Client: The target is a DUF2969 domain-containing protein from Lactobacillaceae: MNLSKFDRQARGKIVFDDGQVLIGKIVDYTSSLDNDDEGAYLTIIPESGDLEGEYVECPENEVKFAEYLE

The starting binder is an antibody Fv: VH: QVQLQQPGAELVRPGASVKLSCKASGYTLTNDASNWFKQRPDQGLEWIGRINIQSGRTHYNQKFKDKAILTVDRSSSTAYMQLSSLTSEDSAVYYCTRSYWDIFSLYDNQYWGQGTSVTVSS VL: DVVMTQTPLSLPVSLGDQASISCRSSQTPGPYRVPVAYHWYLQKPGQSPKLLIYKTSNRASGVPDRFSGSGSGTDFTLKISRVEAEDLGVYFCSQGSASSDTFGGGTKLEIK

This is the structural model for those sequences.
């Protein structure tokens, strides 16, 4: 899925291909070029769980879909 | 030169609260954070939490979220940690820190206070 | 929770020896990454900790070049090329993230 459209900081949901889910603040998109050609990723700060408050990098090729919430 | 001033010792009674101060002098960054650590004898450093000096935003170690409250007074460049419901397990040296560059170091601890020795006894 | 494991717990040396201290971070499993940085500190007896190495290999201001840091992934090493008396104390590694700052249990560098 192309994740470059997630260009505003808002609450969102990221669902991975393995079924894992993160809900929190989507904060930034990093292109493959800006990641030394190691692939694009979306950054989220989860609002709960073991990763609460961390900056979590979600590789575009591992994400099944993402959406803003409300 | 940045210097962090902490009181040297606090003697408190079980069940009471104590508010520890950490005053920075010599320089104030617009984007710095203060960390707090607990060290008991013959033990390592336990991270208690972090407060961003500018925003007042906090992050806590889950172990300490019901024990410690971090605050900041930006006008005096002073960070505070209040410890509540004190027991003998809270007797320790408590360090505060400051870091200038979170973008370079991902929250290294460049400056350290000398520590406050808290003793909880009846 | 991240766990930082240091080895050895105690490192007896003679002055002038080379010393090497290892640190390993527990990994977060999953299809994602959490950005972190790794640091080293020295706590001399009766003193507060002092930053030695930040972001794996960068010496902090005033730290002699006999100290070097290296590593990748979750495995990190601090080396002292020639131990001096002022280097004795407890060494800590740490991992810093947006929401945490976790220290290892320490390695005591002491005279044989």
């Amino acid at each position: 899925m192309n994740l470059s459209k997630f260009d505003r900081q808002a609450r969102g949901k990221i669902v991975f291909d393995d079924g894992q889910v993160l809900i929190g603040k989507i904060v930034d998109y990093t292109s493959s070029l800006d990641n030394d050609d190691e692939g694009a990723y979306l950054t989220i700060i989860p609002e709960s769980g073991d990763l609460e408050g961390e900056y979590v990098e979600c590789p575009e090729n591992e994400v099944k879909f993402a959406e803003y919430l409300e | 030169q940045v210097q962090l001033q902490q009181p040297g010792a606090e003697l408190v009674r079980p069940g009471a609260s104590v508010k520890l101060s950490c005053k920075a002098s010599g320089y104030t960054l617009t984007n710095d954070a203060s960390n707090w650590f607990k060290q008991r004898p013959d033990q390592g450093l336990e991270w208690i939490g972090r407060i961003n000096i500018q925003s007042g935003r906090t992050h806590y170690n889950q172990k300490f979220k019901d024990k410690a409250i971090l605050t900041v007074d930006r006008s005096s460049s002073t960070a505070y940690m209040q410890l509540s419901s004190l027991t003998s397990e809270d007797s320790a040296v408590y360090y505060c820190t400051r870091s200038y560059w979170d973008i370079f170091s991902l929250y290294d601890n460049q400056y350290w206070g000398q520590g406050t020795s808290v003793t909880v006894s009846s | 929770d991240v766990v930082m494991t240091q080895t050895p717990l105690s490192l007896p040396v003679s002055l002038g020896d080379q010393a090497s201290i290892s640190c390993r971070s527990s990994q977060t499993p999953g299809p994602y990454r959490v950005p972190v940085a790794y640091h080293w500190y020295l706590q001399k007896p009766g003193q507060s900790p002092k930053l030695l190495i930040y972001k794996t290999s960068n010496r902090a201001s005033g730290v002699p070049d006999r100290f070097s840091g290296s590593g990748s992934g979750t495995d990190f090493t601090l080396k002292i090329s020639r131990v001096e008396a002022e280097d004795l104390g407890v060494y800590f590694c740490s991992q810093g993230s947006a929401s945490s700052d976790t220290f290892g249990g320490g390695t005591k560098l002491e005279i044989k």

Where do they meet?

Consultant: Around the target's strand residues F16, Q20, V56 and E57, its loop residues D18 and L51 through Y55, and helical E62. The starting contacts come from CDR-L1 and CDR-L3. Binder residues carry a VH or VL label and are numbered sequentially along each chain. All structures and outcomes here are computed predictions, with no assay behind them. Each candidate is compared with the reference, the best design so far.

Client: What does VL S99->T do?

Consultant: This CDR-L3 serine lies against target G53 and hydrogen-bonds to E54. The candidate ranks worse, and its binding mode is uncertain. Threonine keeps a hydroxyl, so its extra methyl may be awkward here.

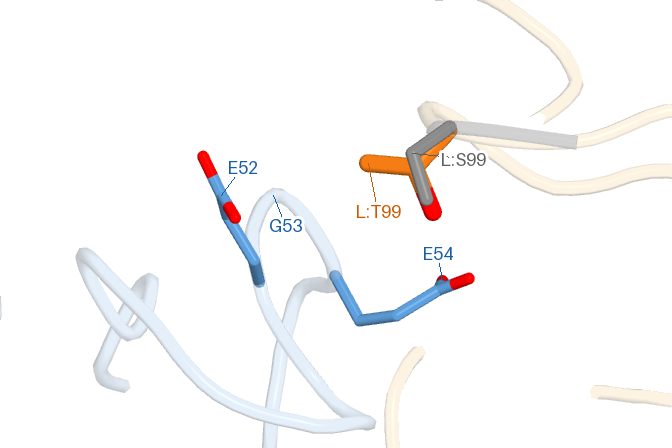
VL S99->T overlaid on the earlier pose near target E52, G53 and E54, with the old side chain gray, the new one orange and target residues blue. Throughout, dashed lines are the polar contacts of just the one model drawn; only those that persist from model to model count as bonds in the text.

Client: And VL V34->Y?

Consultant: The CDR-L1 valine rests against target E54. The modelled interface deteriorates sharply, leaving no dependable placement. A large aromatic ring may not fit where the compact valine sits.

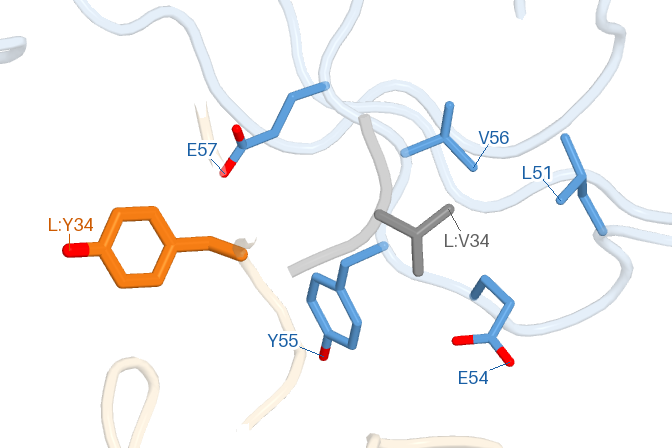
VL V34->Y overlaid on the earlier pose near target L51, E54 and Y55.

Client: What about VL Y32->R with VL V34->R?

Consultant: The tyrosine, also in CDR-L1, covers target F16, L51 and V56, while the valine meets E54. The pair ranks far worse and cannot be positioned reliably. Arginine might seem attractive against an acidic target, but it probably replaces a ring on that hydrophobic patch poorly. Either substitution could contribute.

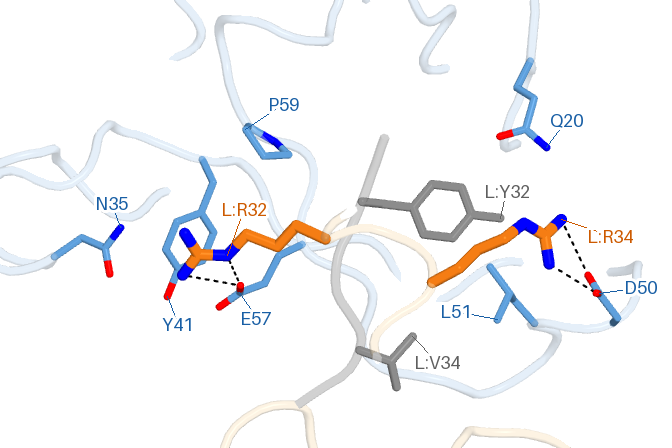
VL Y32->R and VL V34->R, with target residues including Q20, D50, L51 and E57.

Client: How does VL G96->V fare?

Consultant: This CDR-L3 glycine has no consistent contact with the target. The substitution is predicted to be helpful, and the candidate becomes the reference. Valine makes no lasting contact either, so any explanation is indirect. Perhaps it limits the loop's flexibility beside VL S97, which hydrogen-bonds to target E54.

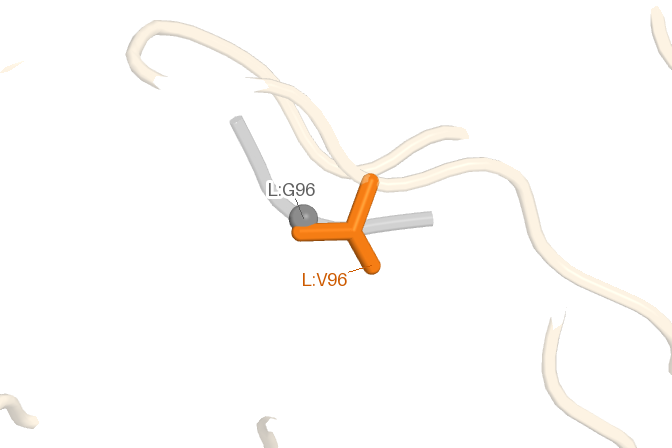
VL G96->V, with no target residue near enough to draw.

Client: What happens with VL R33->F?

Consultant: This CDR-L1 arginine holds target E57 through a backbone-to-backbone hydrogen bond and a salt bridge. Replacing it is expected to reduce affinity greatly, and no trustworthy pose emerges. Phenylalanine could keep the backbone bond in principle, but it cannot pair with the carboxylate, which is the likely cost.

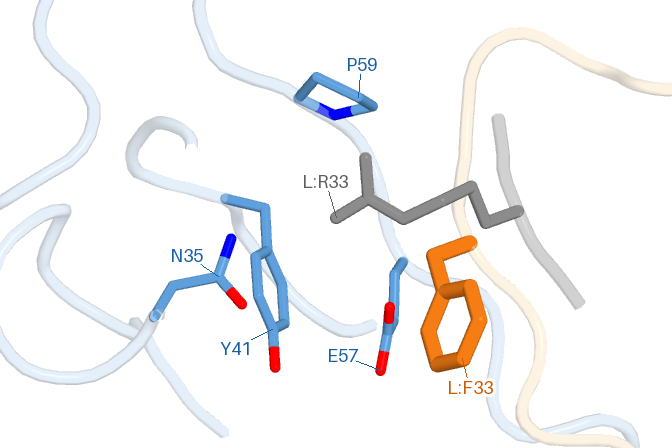
VL R33->F overlaid on the earlier pose near target Y41, E57 and P59.

Client: And VL Y32->F?

Consultant: That removes only the hydroxyl from the ring lying on target F16, L51 and V56. It is predicted to be very harmful, with the binding mode unresolved. The tyrosine's modelled contacts include no hydrogen bond, so they don't explain why the hydroxyl should matter so much.

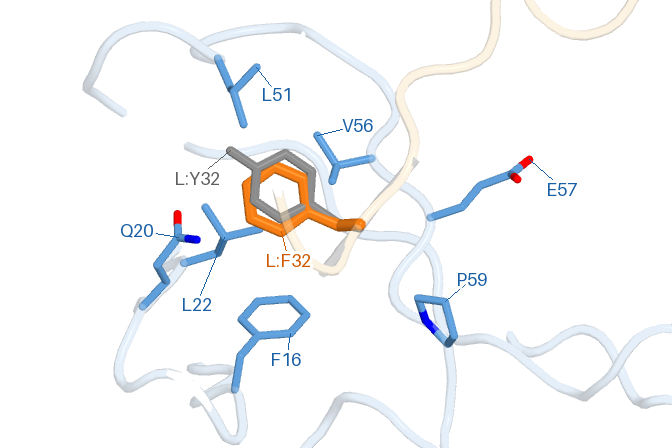
VL Y32->F, with target residues including F16, L22, L51 and V56.

Client: Suppose we combine VH F104->S, VL P31->D and VL S99->D.

Consultant: The phenylalanine, in CDR-H3, has no regular target partner at this stage. The CDR-L1 proline nestles against target F16, D18, Q20 and E62, and the serine bonds to E54. This candidate ranks far worse, without a credible placement. Both aspartates would face acidic residues, so repulsion is plausible, though the effects can't be separated.

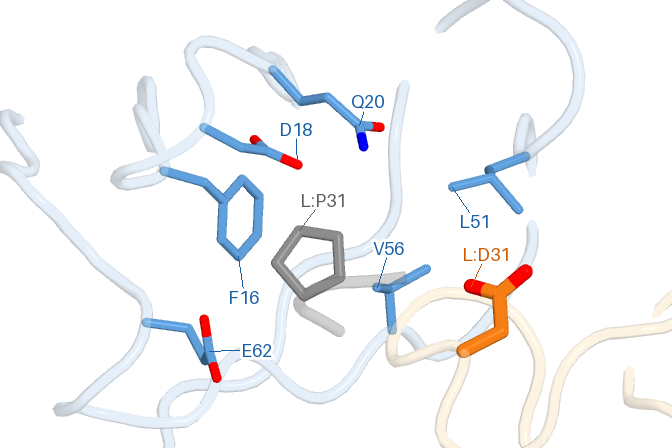
VL P31->D overlaid on the earlier pose near target F16, D18, Q20 and E62.

Client: What about VH N31->D with VH R57->K?

Consultant: They sit in CDR-H1 and CDR-H2 respectively, and neither engages the target consistently. The modelled interface improves, so both enter the reference. The new side chains don't engage it either, but VL A98 gains a backbone hydrogen bond to target E54. That suggests an indirect adjustment, which can't be assigned to either substitution.

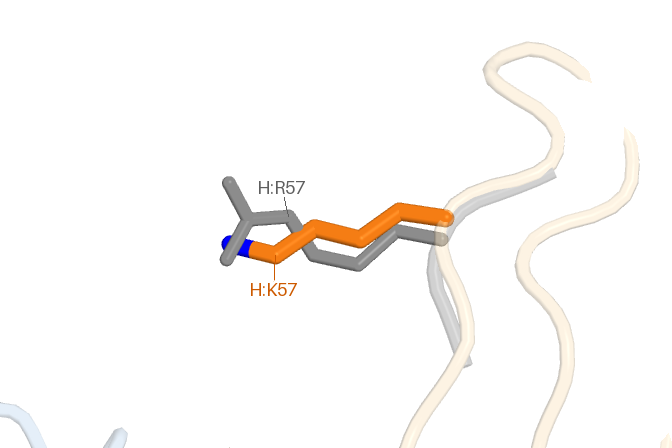
VH R57->K, with no target residue within the close-up.

Client: And VL P35->V, VL A98->Q and VL D101->S together?

Consultant: The proline, in CDR-L1, touches target Y55 and E57. In CDR-L3, the alanine touches Y55 and bonds through its backbone to E54, while the aspartate has no stable contact. The set is expected to enhance affinity and is carried forward.

VL V35 keeps the proline's contacts and adds a backbone-to-backbone hydrogen bond with target Y55. VL Q98 preserves the alanine's interactions, and VL S101 stays out of contact. VL R33 now also lies against E57, while VL S99 leaves G53. Unlike proline, valine has a backbone NH to donate, which offers an appealing explanation, but no candidate tests it alone.

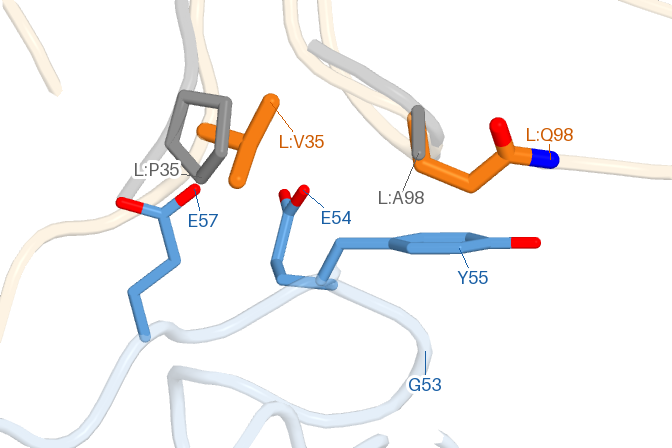
VL A98->Q and VL P35->V beside target G53, E54, Y55 and E57.

Client: What comes of VL P31->K, VL V34->L and VL S100->E?

Consultant: The proline sits against target F16, D18, Q20 and E62, the valine meets E54, and the CDR-L3 serine just grazes E54. The combination is predicted to be very harmful. The binder shifts, with VL K31 on target L51, VL L34 on L51 and E54, and VL E100 out of contact. VL R33 reaches F16 and forms a salt bridge with D18, and VH I103 meets T43. However, VL Y32 loses F16, L51 and V56, which probably outweighs those gains.

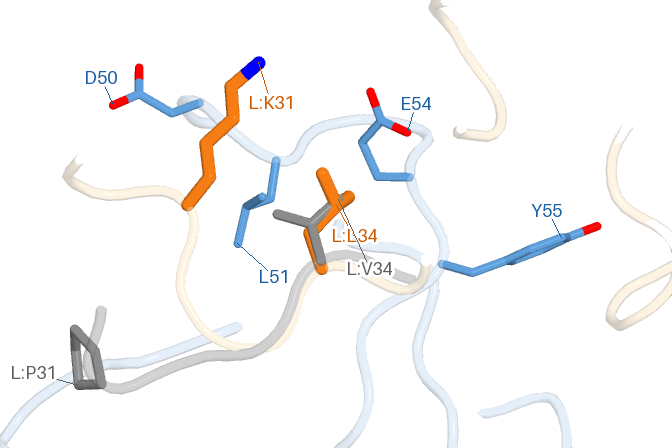
VL P31->K and VL V34->L near target D50, L51, E54 and Y55, with the old binder overlaid on the new pose.

Client: How about VL R33->E with VL S99->K?

Consultant: The arginine has its backbone bond, salt bridge and close contact with target E57, and the serine bonds to E54. The modelled interface deteriorates severely, and the pose is uncertain. Glutamate would turn attraction to E57 into repulsion. Lysine could in principle pair with E54, but nothing suggests it compensates.

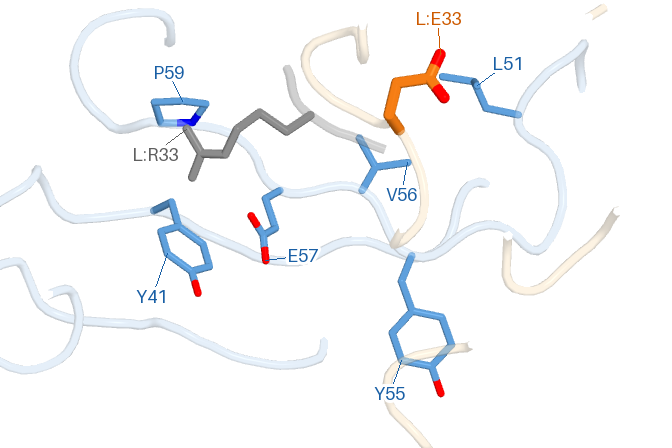
VL R33->E overlaid on the earlier pose near target Y41, V56, E57 and P59.

Client: And VL S99->D by itself?

Consultant: Here the only side chain replaced is the serine that bonds to target E54. The candidate ranks worse. Aspartate touches E54 and hydrogen-bonds to it through the backbone, but the negative charges sit close together. Repulsion is a likely cost, though neutral threonine's result suggests that shape matters too.

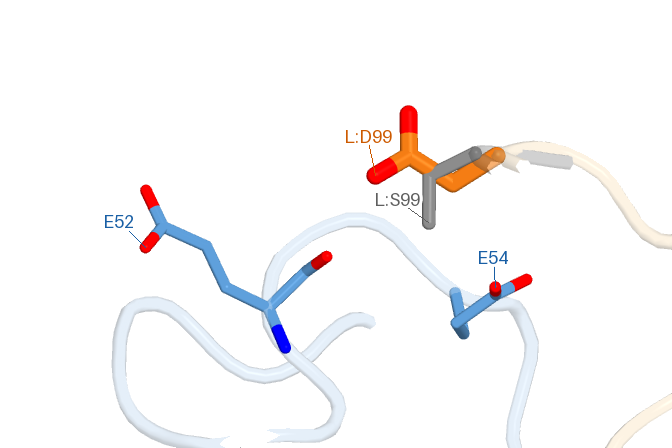
VL S99->D beside target E52 and E54.

Client: What do VL R33->V and VL S99->G do together?

Consultant: They replace the arginine paired with target E57 and the serine bonded to E54. A large drop in affinity is predicted, with no reliable arrangement of the complex. Neither new residue offers a polar side chain to those glutamates, so the loss probably involves more than adding unfavorable bulk or charge.

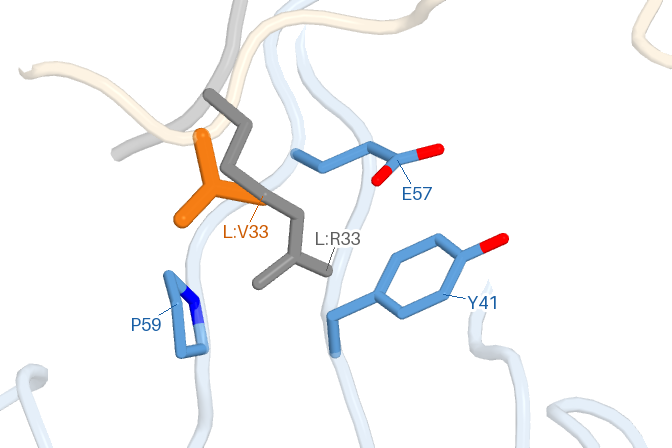
VL R33->V near target Y41, E57 and P59.

Client: What about VH L106->D?

Consultant: This CDR-H3 leucine makes no sustained target contact. The candidate ranks better and becomes the reference. The aspartate doesn't engage the target either, but VL S99 trades its side-chain bond to target E54 for one to the backbone of E52, while settling against E54. A small adjustment between neighboring loops may be responsible. Evidently an added negative charge can be acceptable away from the contact surface.

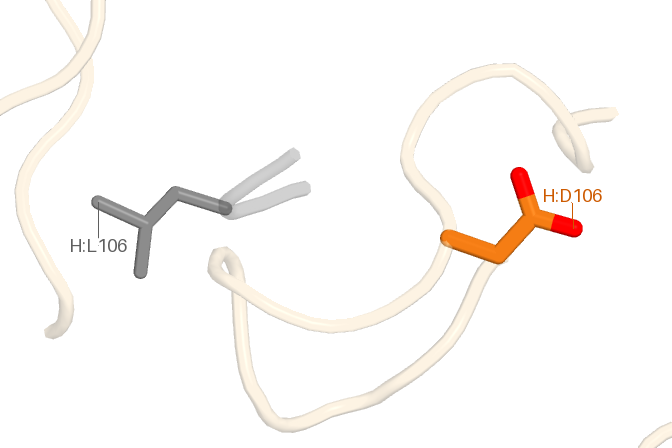
VH L106->D, with the old binder overlaid on the new pose and no target residue near enough to draw.

Client: And VL Y32->F, VL S97->A and VL S99->W?

Consultant: The tyrosine covers target F16, L51 and V56, and VL S97 hydrogen-bonds to E54. VL S99 lies against E54 and bonds to the backbone of E52 and, through its own backbone, to E54. Together these rank far worse.

VL F32 keeps the patch and also reaches target Q20, L22 and C58. VL W99 retains a bond to E52's backbone and touches G53 and E54. But VL A97 only brushes E54, and VH F104 loses the contact it has by now with Y55. The lost bonds to E54 may matter, although VL Y32->F is already predicted to be very harmful alone.

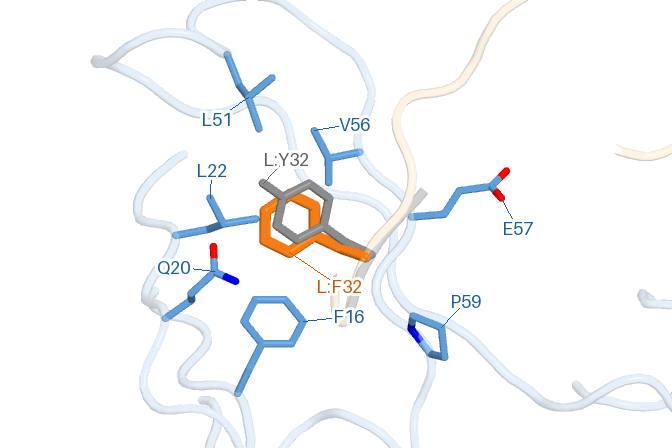
VL Y32->F among target F16, Q20, L22, L51 and V56.

Client: How do VH F104->W, VL Y32->R and VL S100->A fare?

Consultant: The phenylalanine rests on target Y55, the tyrosine on its hydrophobic patch, and the serine lightly against E54. They are expected to reduce affinity substantially. VH W104 keeps Y55, and VL A100 falls out of contact. VL R32 touches F16, Q20 and L51, hydrogen-bonds to Q20 and forms salt bridges with D18 and E62, but gives up V56. VL P31 loses F16, and VL S99 switches its bond from E52 back to E54. The new salt bridges may not repay the disturbed hydrophobic fit, though no substitution is isolated.

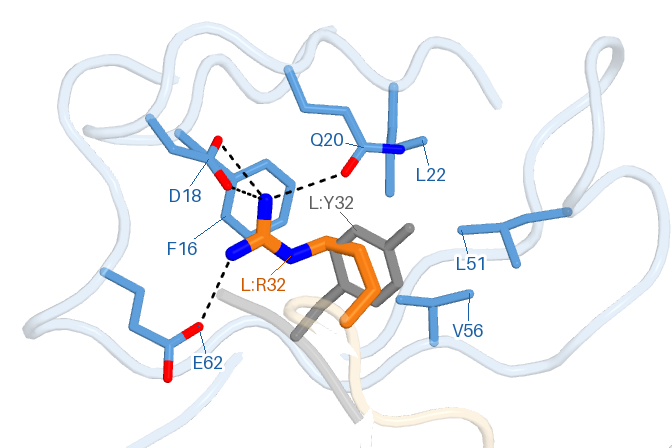
VL Y32->R with target residues including F16, D18, Q20, L51 and E62.

Client: What about VL P31->H, VL R33->Y and VL V34->I?

Consultant: The proline now touches target F16, Q20 and E62, the arginine holds E57, and the valine meets E54. The modelled interface deteriorates. VL H31 touches F16 and D18 and hydrogen-bonds to D18 and E62. VL I34 touches L51 and E54, and VL S99 regains its side-chain bond to E54. VL Y33 keeps the backbone bond to E57 but lacks the salt bridge, a plausible cost that fits the other replacements of this arginine.

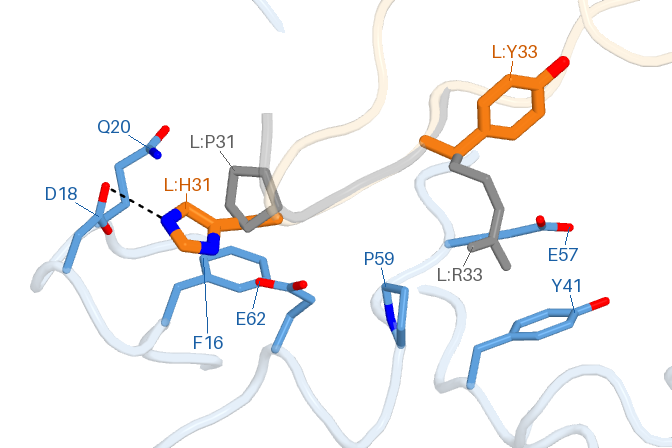
VL P31->H and VL R33->Y near target F16, D18, E57 and E62.

Client: And VL Y32->D with VL S97->Q?

Consultant: The tyrosine lies across target F16, L51 and V56, and the serine bonds to E54. The pair is predicted to be very harmful. VL Q97 preserves that bond, but VL D32 only skims L51 and V56. VL P31 loses F16 and E62, while VL R33 rests less closely on E57 and picks up F16, D18 and Q20. A short, charged side chain on the hydrophobic patch is the likelier problem.

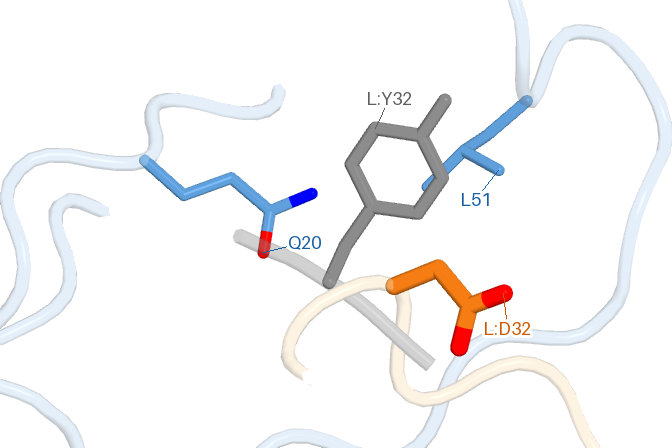
VL Y32->D near target Q20 and L51, with the old binder overlaid on the new pose.

Client: Which design is best overall?

Consultant: The reference carrying VH N31->D, R57->K and L106->D, with VL P35->V, G96->V, A98->Q and D101->S. It ranks far better than the start, and its interface is predicted with confidence.

Its sequence is: VH: QVQLQQPGAELVRPGASVKLSCKASGYTLTDDASNWFKQRPDQGLEWIGRINIQSGKTHYNQKFKDKAILTVDRSSSTAYMQLSSLTSEDSAVYYCTRSYWDIFSDYDNQYWGQGTSVTVSS VL: DVVMTQTPLSLPVSLGDQASISCRSSQTPGPYRVVVAYHWYLQKPGQSPKLLIYKTSNRASGVPDRFSGSGSGTDFTLKISRVEAEDLGVYFCSQVSQSSSTFGGGTKLEIK

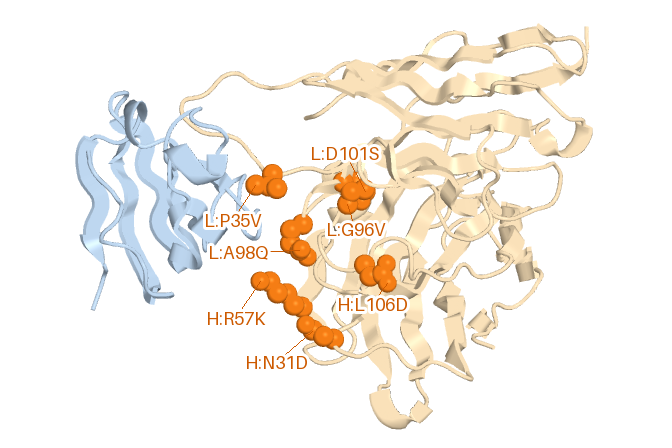
The whole final complex, with the target pale blue, the binder pale orange and side chains that differ from the start as orange spheres.

Client: So what does this target want from a binder?

Consultant: In CDR-L1, the predictions favor tyrosine at VL 32 over target F16, L51 and V56, where even phenylalanine falls short, and arginine at VL 33 to pair with E57. Around them, they favor proline at VL 31, compact valine at VL 34, and valine at VL 35 with its backbone bond to target Y55.

In CDR-L3, they favor small, neutral serines at VL 97 and 99 to hydrogen-bond with the target's E52 to E54 loop. VL Q98 bonds to E54 through its backbone and joins VH F104 against Y55. Positions without direct contacts, such as VL 96 and VH 106, are also worth varying.

They argue against acidic side chains facing the target's carboxylates, a bulky ring at VL 34, and giving up the hydrophobic fit or the E57 salt bridge for new contacts elsewhere.